Biochemist: The target is an (S)-ureidoglycine aminohydrolase cupin domain-containing protein from Mycobacteriaceae.

Target sequence: MQSAFAQDDDLMDSPIDPSWVIEGQPRARSRRWHTSGDSAVEFYIWDCSAGTFDWTFSSEEAVHIVAGEVRIGDPQTGIWLRPGDSAVFAAGTTHRWHVPDYVRKHATLRSPLPRMLIRAGRFATRVGRRLAAGSGRMTH

Starting nanobody: QLQLVESGGGLVQAGGSMRLSCAASRNIGTYIVGWHRQAPGKQRELVAKILLTRPHYADSVKGRFTISRDNTKNTVYLQMNSLKVEDTAVYYCAARTPMEGETYWGQGTQVTVSS

Folding the sequences together gives this model.
Amino acid sequence: MQSAFAQDDDLMDSPIDPSWVIEGQPRARSRRWHTSGDSAVEFYIWDCSAGTFDWTFSSEEAVHIVAGEVRIGDPQTGIWLRPGDSAVFAAGTTHRWHVPDYVRKHATLRSPLPRMLIRAGRFATRVGRRLAAGSGRMTH
Amino acid sequence: QLQLVESGGGLVQAGGSMRLSCAASRNIGTYIVGWHRQAPGKQRELVAKILLTRPHYADSVKGRFTISRDNTKNTVYLQMNSLKVEDTAVYYCAARTPMEGETYWGQGTQVTVSS
């Protein structure tokens, strides 16, 4: 079993790309605490100090806020994420993050696969289940 | 573990062109990949970087250099045009994910621009 806790404090510096920073001097830290057996999914703890930056999500990322808060988007149209809130960011998108003081998240990143390969796999699994069900007349 | 191998460096006359290649040992499609250079007696500096399809260039090379990627070959390119003597340096490929602090570096390739 692999686990991570909201109060873990063994994070390493993970500098935000300077060209992404809009305001302040946000300092981010992270720790990858698990990688899936097929290497397609990575699990992180991440935190960040005050600042505003544009983050480009190169992987689909599920986010769970565990401390502090962050505004996603512009002041008038953005949403706030607070402890207990979750969001999913699509791969290839850029979102503005505004951290007024501090934020900590647990993040799950999935490496992109072509949708055709994923859909073909799901179809093959569905066909395999039907063939197995149809051949289930053989008793063991 | 990610390995990066640069190629394409050498000697070129001022005003000439050269293309550098950075081949990765595995898929780097989710990485920020870039070129840095270090001239004798100077600190290493960013030249260009790319994430997905979005490039970023140092001011000193804008309009002369173009970064591109071919994810089917796990390779990133730096096309250098209108080369100047001050572009003479060892050029390094670098890659990192946005979530991690660790940067993977290649061994470097020498670019020498003669007047």

Every binding verdict here comes from assessing the interface of a predicted structure, so structures and outcomes alike are computed rather than measured.

The first round is K49H+M99N+G101Y. The binder's K49, in CDR2, forms a salt bridge with target D17. In CDR3, M99 lies against target Y44, W46, W55, K105 and L109, while G101 grazes target D13 to P15. What do these mutations do to affinity?

Structural biologist: They sharply reduce predicted affinity, leaving no reliable binding pose. Asparagine may be too short and polar for that aromatic pocket, though a lost salt bridge or a bulky tyrosine could also contribute. The starting design remains the current lead.

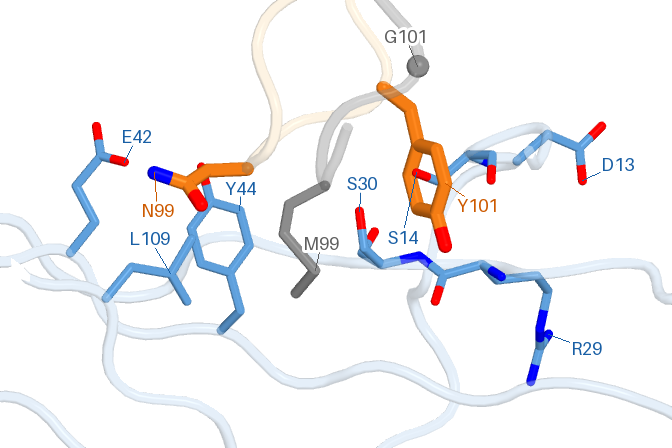
M99N and G101Y overlaid on the earlier pose near target S14, S30 and Y44, with old side chains gray, new ones orange and target residues blue. Each close-up shows one of several predicted models, with close polar atoms joined by dashes; some don't hold up in repeat predictions, and the text doesn't count them.

Biochemist: T97, in the binder's CDR3, only brushes target Y44. Suppose T97R were present. Would this be a poorer binder?

Structural biologist: Yes, a much poorer one in the prediction, with no convincing placement on the target. Threonine's slight contact doesn't explain that, though the long arginine may be hard to accommodate in this sequence.

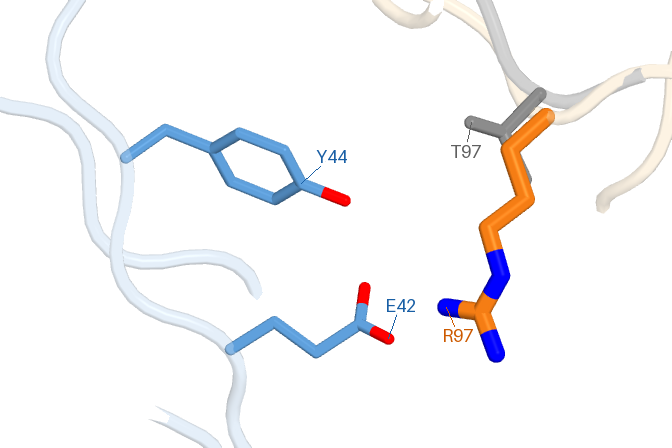
T97R overlaid on the earlier pose beside target E42 and Y44.

Biochemist: R54, in CDR2, hydrogen-bonds to target T56 and T94. Does R54T push affinity up or down?

Structural biologist: Far down, as modelled, and the pose becomes uncertain. Threonine can form hydrogen bonds too, but probably cannot reach those partners.

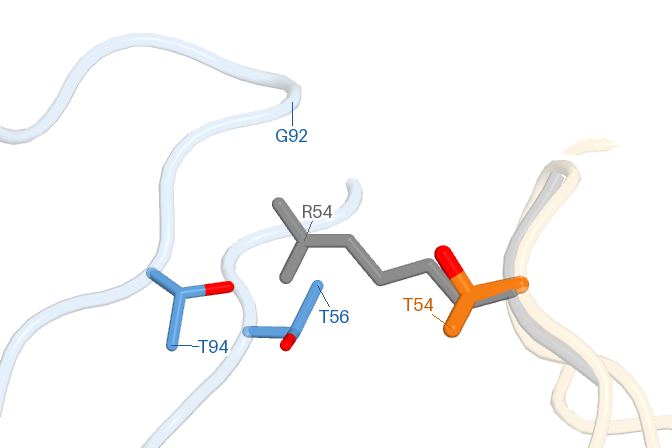
R54T overlaid on the earlier pose near target T56, G92 and T94.

Biochemist: H56, also in CDR2, rests against target S19. Up, down or flat: how does H56Q affect binding?

Structural biologist: Down steeply, in the prediction, with no dependable pose. The flat ring may fit better than a flexible amide, but one modest contact hardly explains so large a loss.

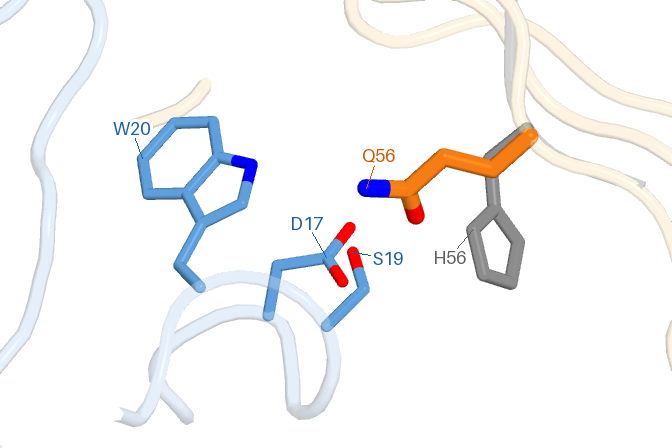
H56Q overlaid on the earlier pose near target D17, S19 and W20.

Biochemist: The binder's E100, in CDR3, forms a salt bridge with target R32 and a hydrogen bond with Y44, though it sits near the like-charged target E42. What does E100D do to affinity?

Structural biologist: It greatly reduces computed affinity, and no clear binding mode emerges. The charge is unchanged, so reach is the likely issue: aspartate is one carbon shorter and may be unable to engage both partners.

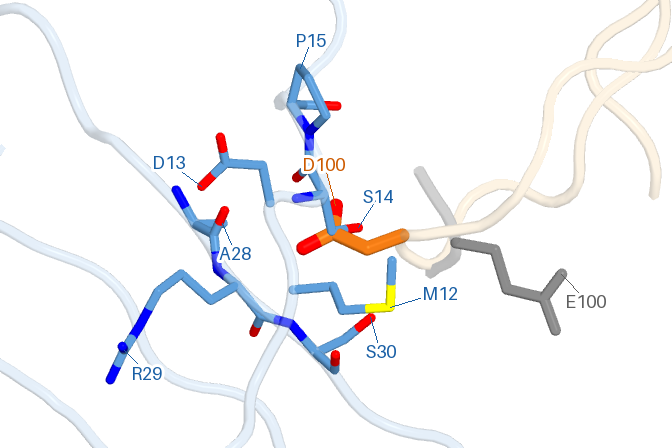
E100D overlaid on the earlier pose near target D13, S14 and S30.

Biochemist: L51, in CDR2, nestles against target W20, T56 and S58. With L51A, would the nanobody bind more poorly?

Structural biologist: Yes, it is predicted to bind far more poorly and cannot be placed reliably. Alanine's lone methyl group probably leaves a gap where leucine meets the tryptophan ring.

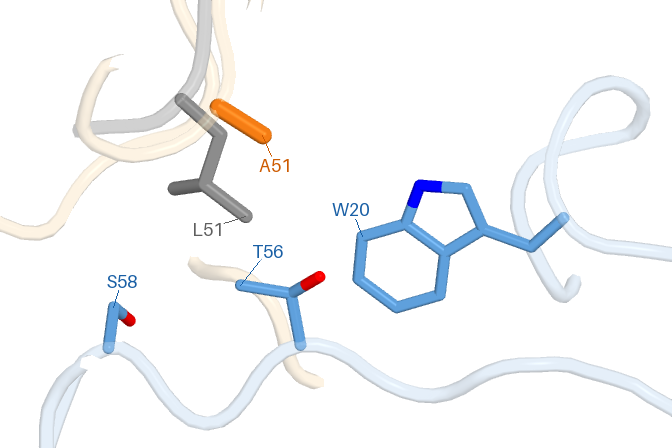
L51A overlaid on the earlier pose beside target W20, T56 and S58.

Biochemist: M99F+E100V changes both the methionine in the target's aromatic pocket and the glutamate paired with target R32. In your view, does affinity go up or down?

Structural biologist: Down a long way, by prediction, without a trustworthy pose. Valine cannot keep the salt bridge, and rigid phenylalanine may not fit where methionine can bend. This round cannot separate the two effects.

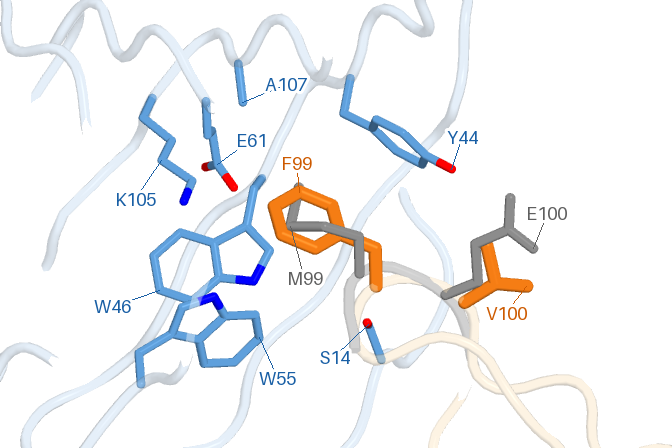
M99F and E100V with target Y44, W46, W55 and K105.

Biochemist: K49R+R54T+M99E alters the binder's contacts with target D17, with target T56 and T94, and with the aromatic pocket, respectively. Is binding up, down or flat?

Structural biologist: Predicted binding is far down, and the pose is unresolved. R54T is already damaging alone, and burying glutamate among aromatic rings is probably costly too. That leaves the conservative K49R impossible to judge.

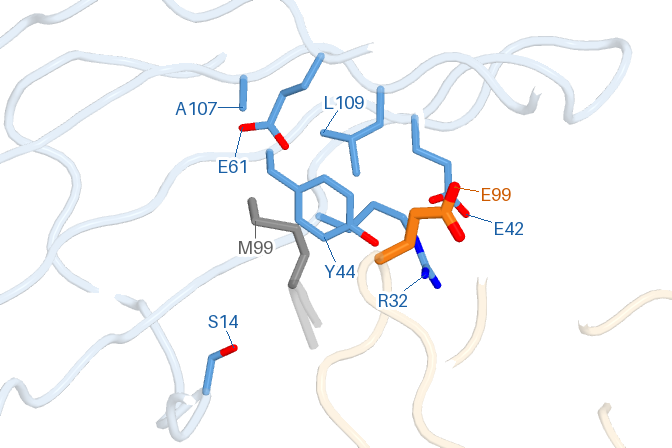
M99E overlaid on the earlier pose near target R32, E42, Y44 and L109.

Biochemist: Besides filling that pocket, the binder's M99 uses its backbone to hydrogen-bond to target S14 and S30. What does M99D alone do to affinity?

Structural biologist: It cuts modelled affinity severely, with no convincing complex. This isolates position 99. A short, charged side chain probably gives up hydrophobic packing while paying to shed its water.

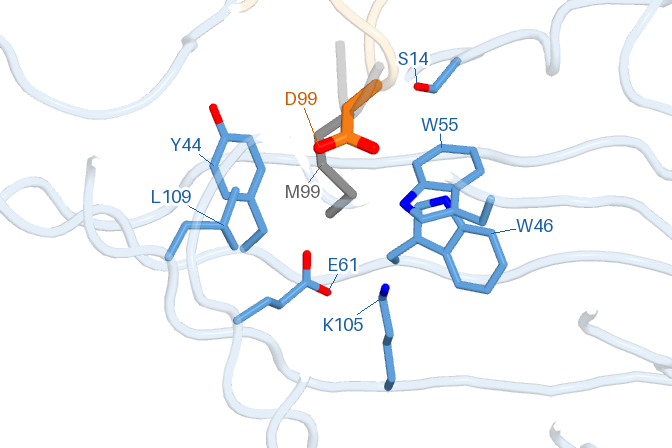
M99D with target Y44, W46, W55 and K105.

Biochemist: Suppose CDR2 carried K49Q+R54N+H56Y, replacing the residues that meet target D17, S19, T56 and T94. Would it make a poorer binder?

Structural biologist: Yes, a far poorer one is expected, and its position is uncertain. Two positive charges disappear and a ring grows, so several causes are plausible. No mutation so far is carried forward.

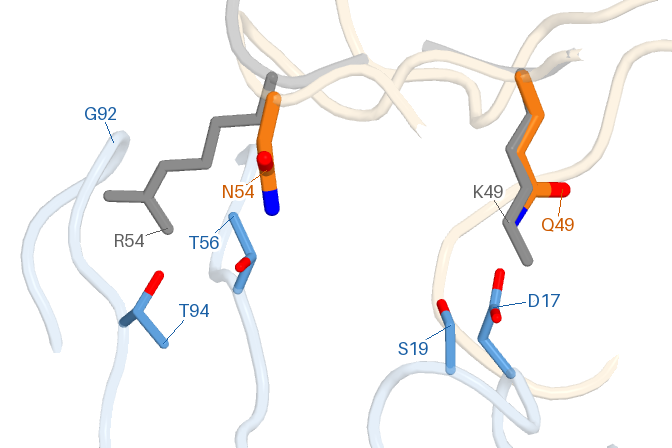
R54N and K49Q overlaid on the earlier pose near target D17, S19, T56 and T94.

Biochemist: G29, in CDR1, has no consistent contact with the target. Does G29I move affinity up or down?

Structural biologist: Up, in the prediction. The new isoleucine leans on target P112, probably adding hydrophobic contact where glycine has no side chain to offer. The G29I variant becomes the current lead.

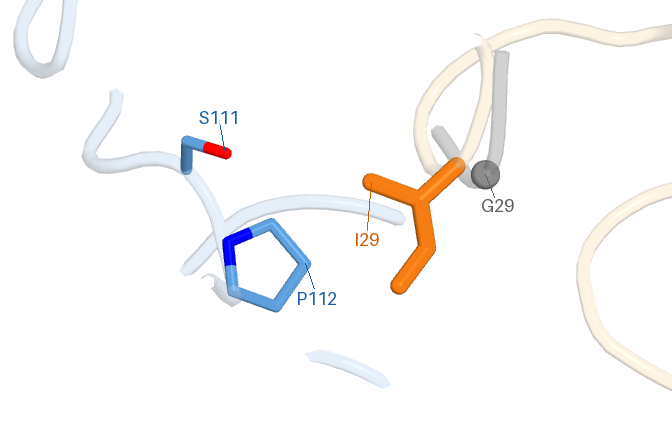
G29I beside target S111 and P112.

Biochemist: On that lead, I32 in CDR1 touches target W20, while T97 in CDR3 has no lasting contact. Up, down or flat for I32L+T97R?

Structural biologist: Up for computed binding, so both mutations join the current lead. The binder's L32 lies against target D17. Its R97 forms a salt bridge with target E42 and a hydrogen bond with target Y44, despite the nearby positive charge of target R32.

Those polar contacts plausibly help, but neither mutation is isolated here. Since T97R alone fares so badly in the starting design, its effect seems to depend on the surrounding sequence. Perhaps the binder's I29 steadies a pose that arginine can use.

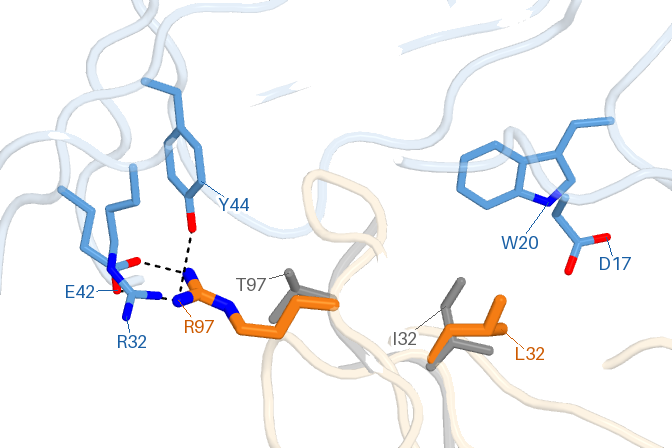
T97R and I32L with target D17, W20, R32, E42 and Y44.

Biochemist: L32I+P55I+T103I restores isoleucine where the binder's leucine touches target D17. P55 in CDR2 and T103 in CDR3 make no regular target contact. What does this do to affinity?

Structural biologist: It raises predicted affinity greatly, making this the current lead. The binder's I32 touches both D17 and W20 on the target, while its I55 and I103 still lack steady contacts. Elsewhere, binder R54 gains packing against target W20 and D54 and a hydrogen bond to the D54 backbone, giving up its bond to target T94. Binder K49 loses its hydrogen bond to target S19.

Replacing proline may free the backbone so that the neighbouring arginine can shift, but no single mutation can take the credit.

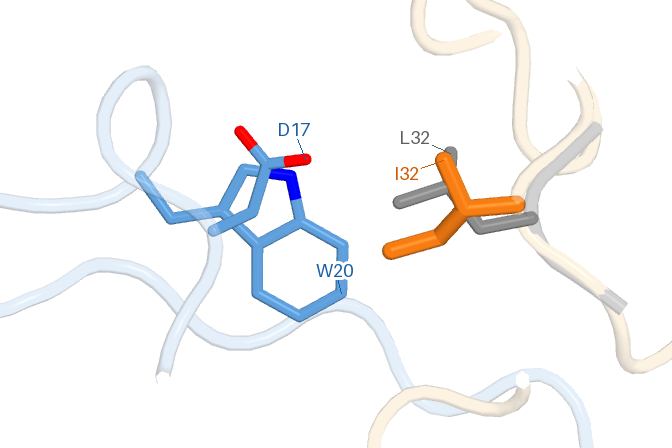
L32I beside target D17 and W20.

Biochemist: The binder's L51 now sits against target W20 and T56, and its E100 bonds with target S14, R32 and Y44. Suppose L51K+E100I were present. Would binding suffer?

Structural biologist: Yes, heavily, according to the prediction, and no reliable pose remains. Lysine brings charge to a packing site, and isoleucine removes the side chain's salt bridge and hydrogen bond. Either could be responsible, and neither is kept.

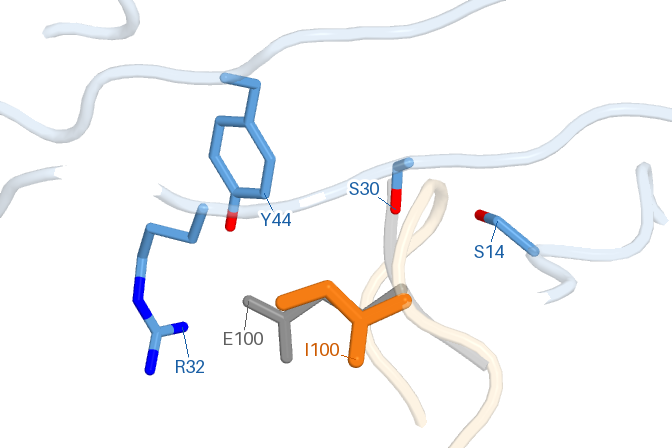
E100I overlaid on the earlier pose near target S14, S30, R32 and Y44.

Biochemist: P98, in CDR3, lies against target W20 and W55. Would you expect P98Q to push affinity up or down?

Structural biologist: Down, as modelled, although the binder still finds a pose. Its Q98 keeps contact with target W55 and hydrogen-bonds to the backbone of target T56, but loses target W20. Binder K49 regains its bond to target S19, and binder R54 shifts its packing from target D54 to T56. Binder L52 and M99 lose contact with target G92 and K105, respectively. The added hydrogen bonds apparently don't repay the loss of proline's rigidity and fit against aromatic rings, so the current lead stays.

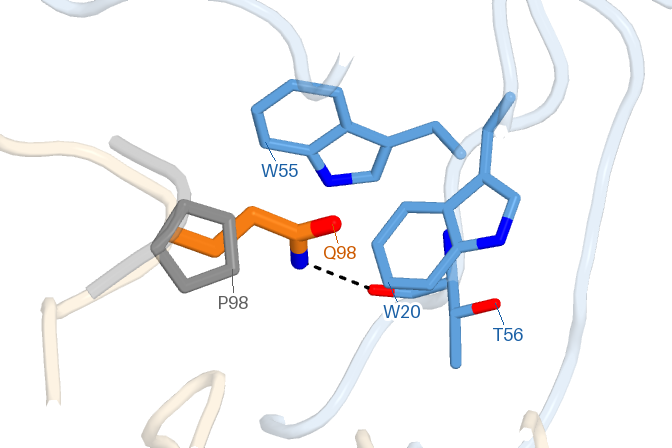
P98Q near target W20, W55 and T56, with the old binder overlaid on the new pose.

Biochemist: Which design ranks highest overall?

Structural biologist: The one from round thirteen, which is predicted to bind far better than the start and has a confidently modelled interface. Its net changes are G29I+P55I+T97R+T103I.

Its sequence: QLQLVESGGGLVQAGGSMRLSCAASRNIITYIVGWHRQAPGKQRELVAKILLTRIHYADSVKGRFTISRDNTKNTVYLQMNSLKVEDTAVYYCAARRPMEGEIYWGQGTQVTVSS

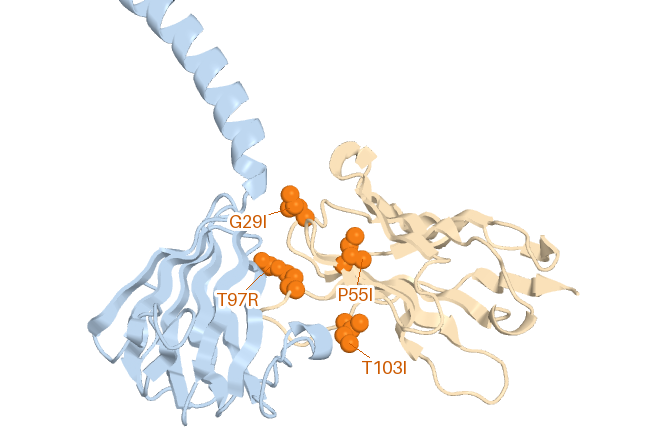
The whole final complex, with the target pale blue, the binder pale orange and the side chains that differ from the start as orange spheres.

Biochemist: So what does this target want from a binder?

Structural biologist: The predictions favor a CDR3 with flexible, hydrophobic methionine at 99, among target Y44, W46 and W55, and proline at 98 against target W20 and W55. Beside them, glutamate at 100 reaches target R32, and arginine at 97 can pair with target E42, though it appears in successful designs only alongside G29I.

In CDR2, they favor leucine at 51 against target W20, a long arginine at 54 reaching target T56, and histidine at 56 by target S19. Lysine at 49 pairs with target D17, but is never varied alone. In CDR1, isoleucine at 29 covers target P112 and L113, and isoleucine at 32 meets target D17 and W20. The binder's isoleucines at 55 and 103 may help indirectly, but their separate worth is unknown.

The predictions argue against shortening the binder's side chains at 51, 54 or 100, putting an acid at 99, or trading the rings at 56 and 98 for glutamine.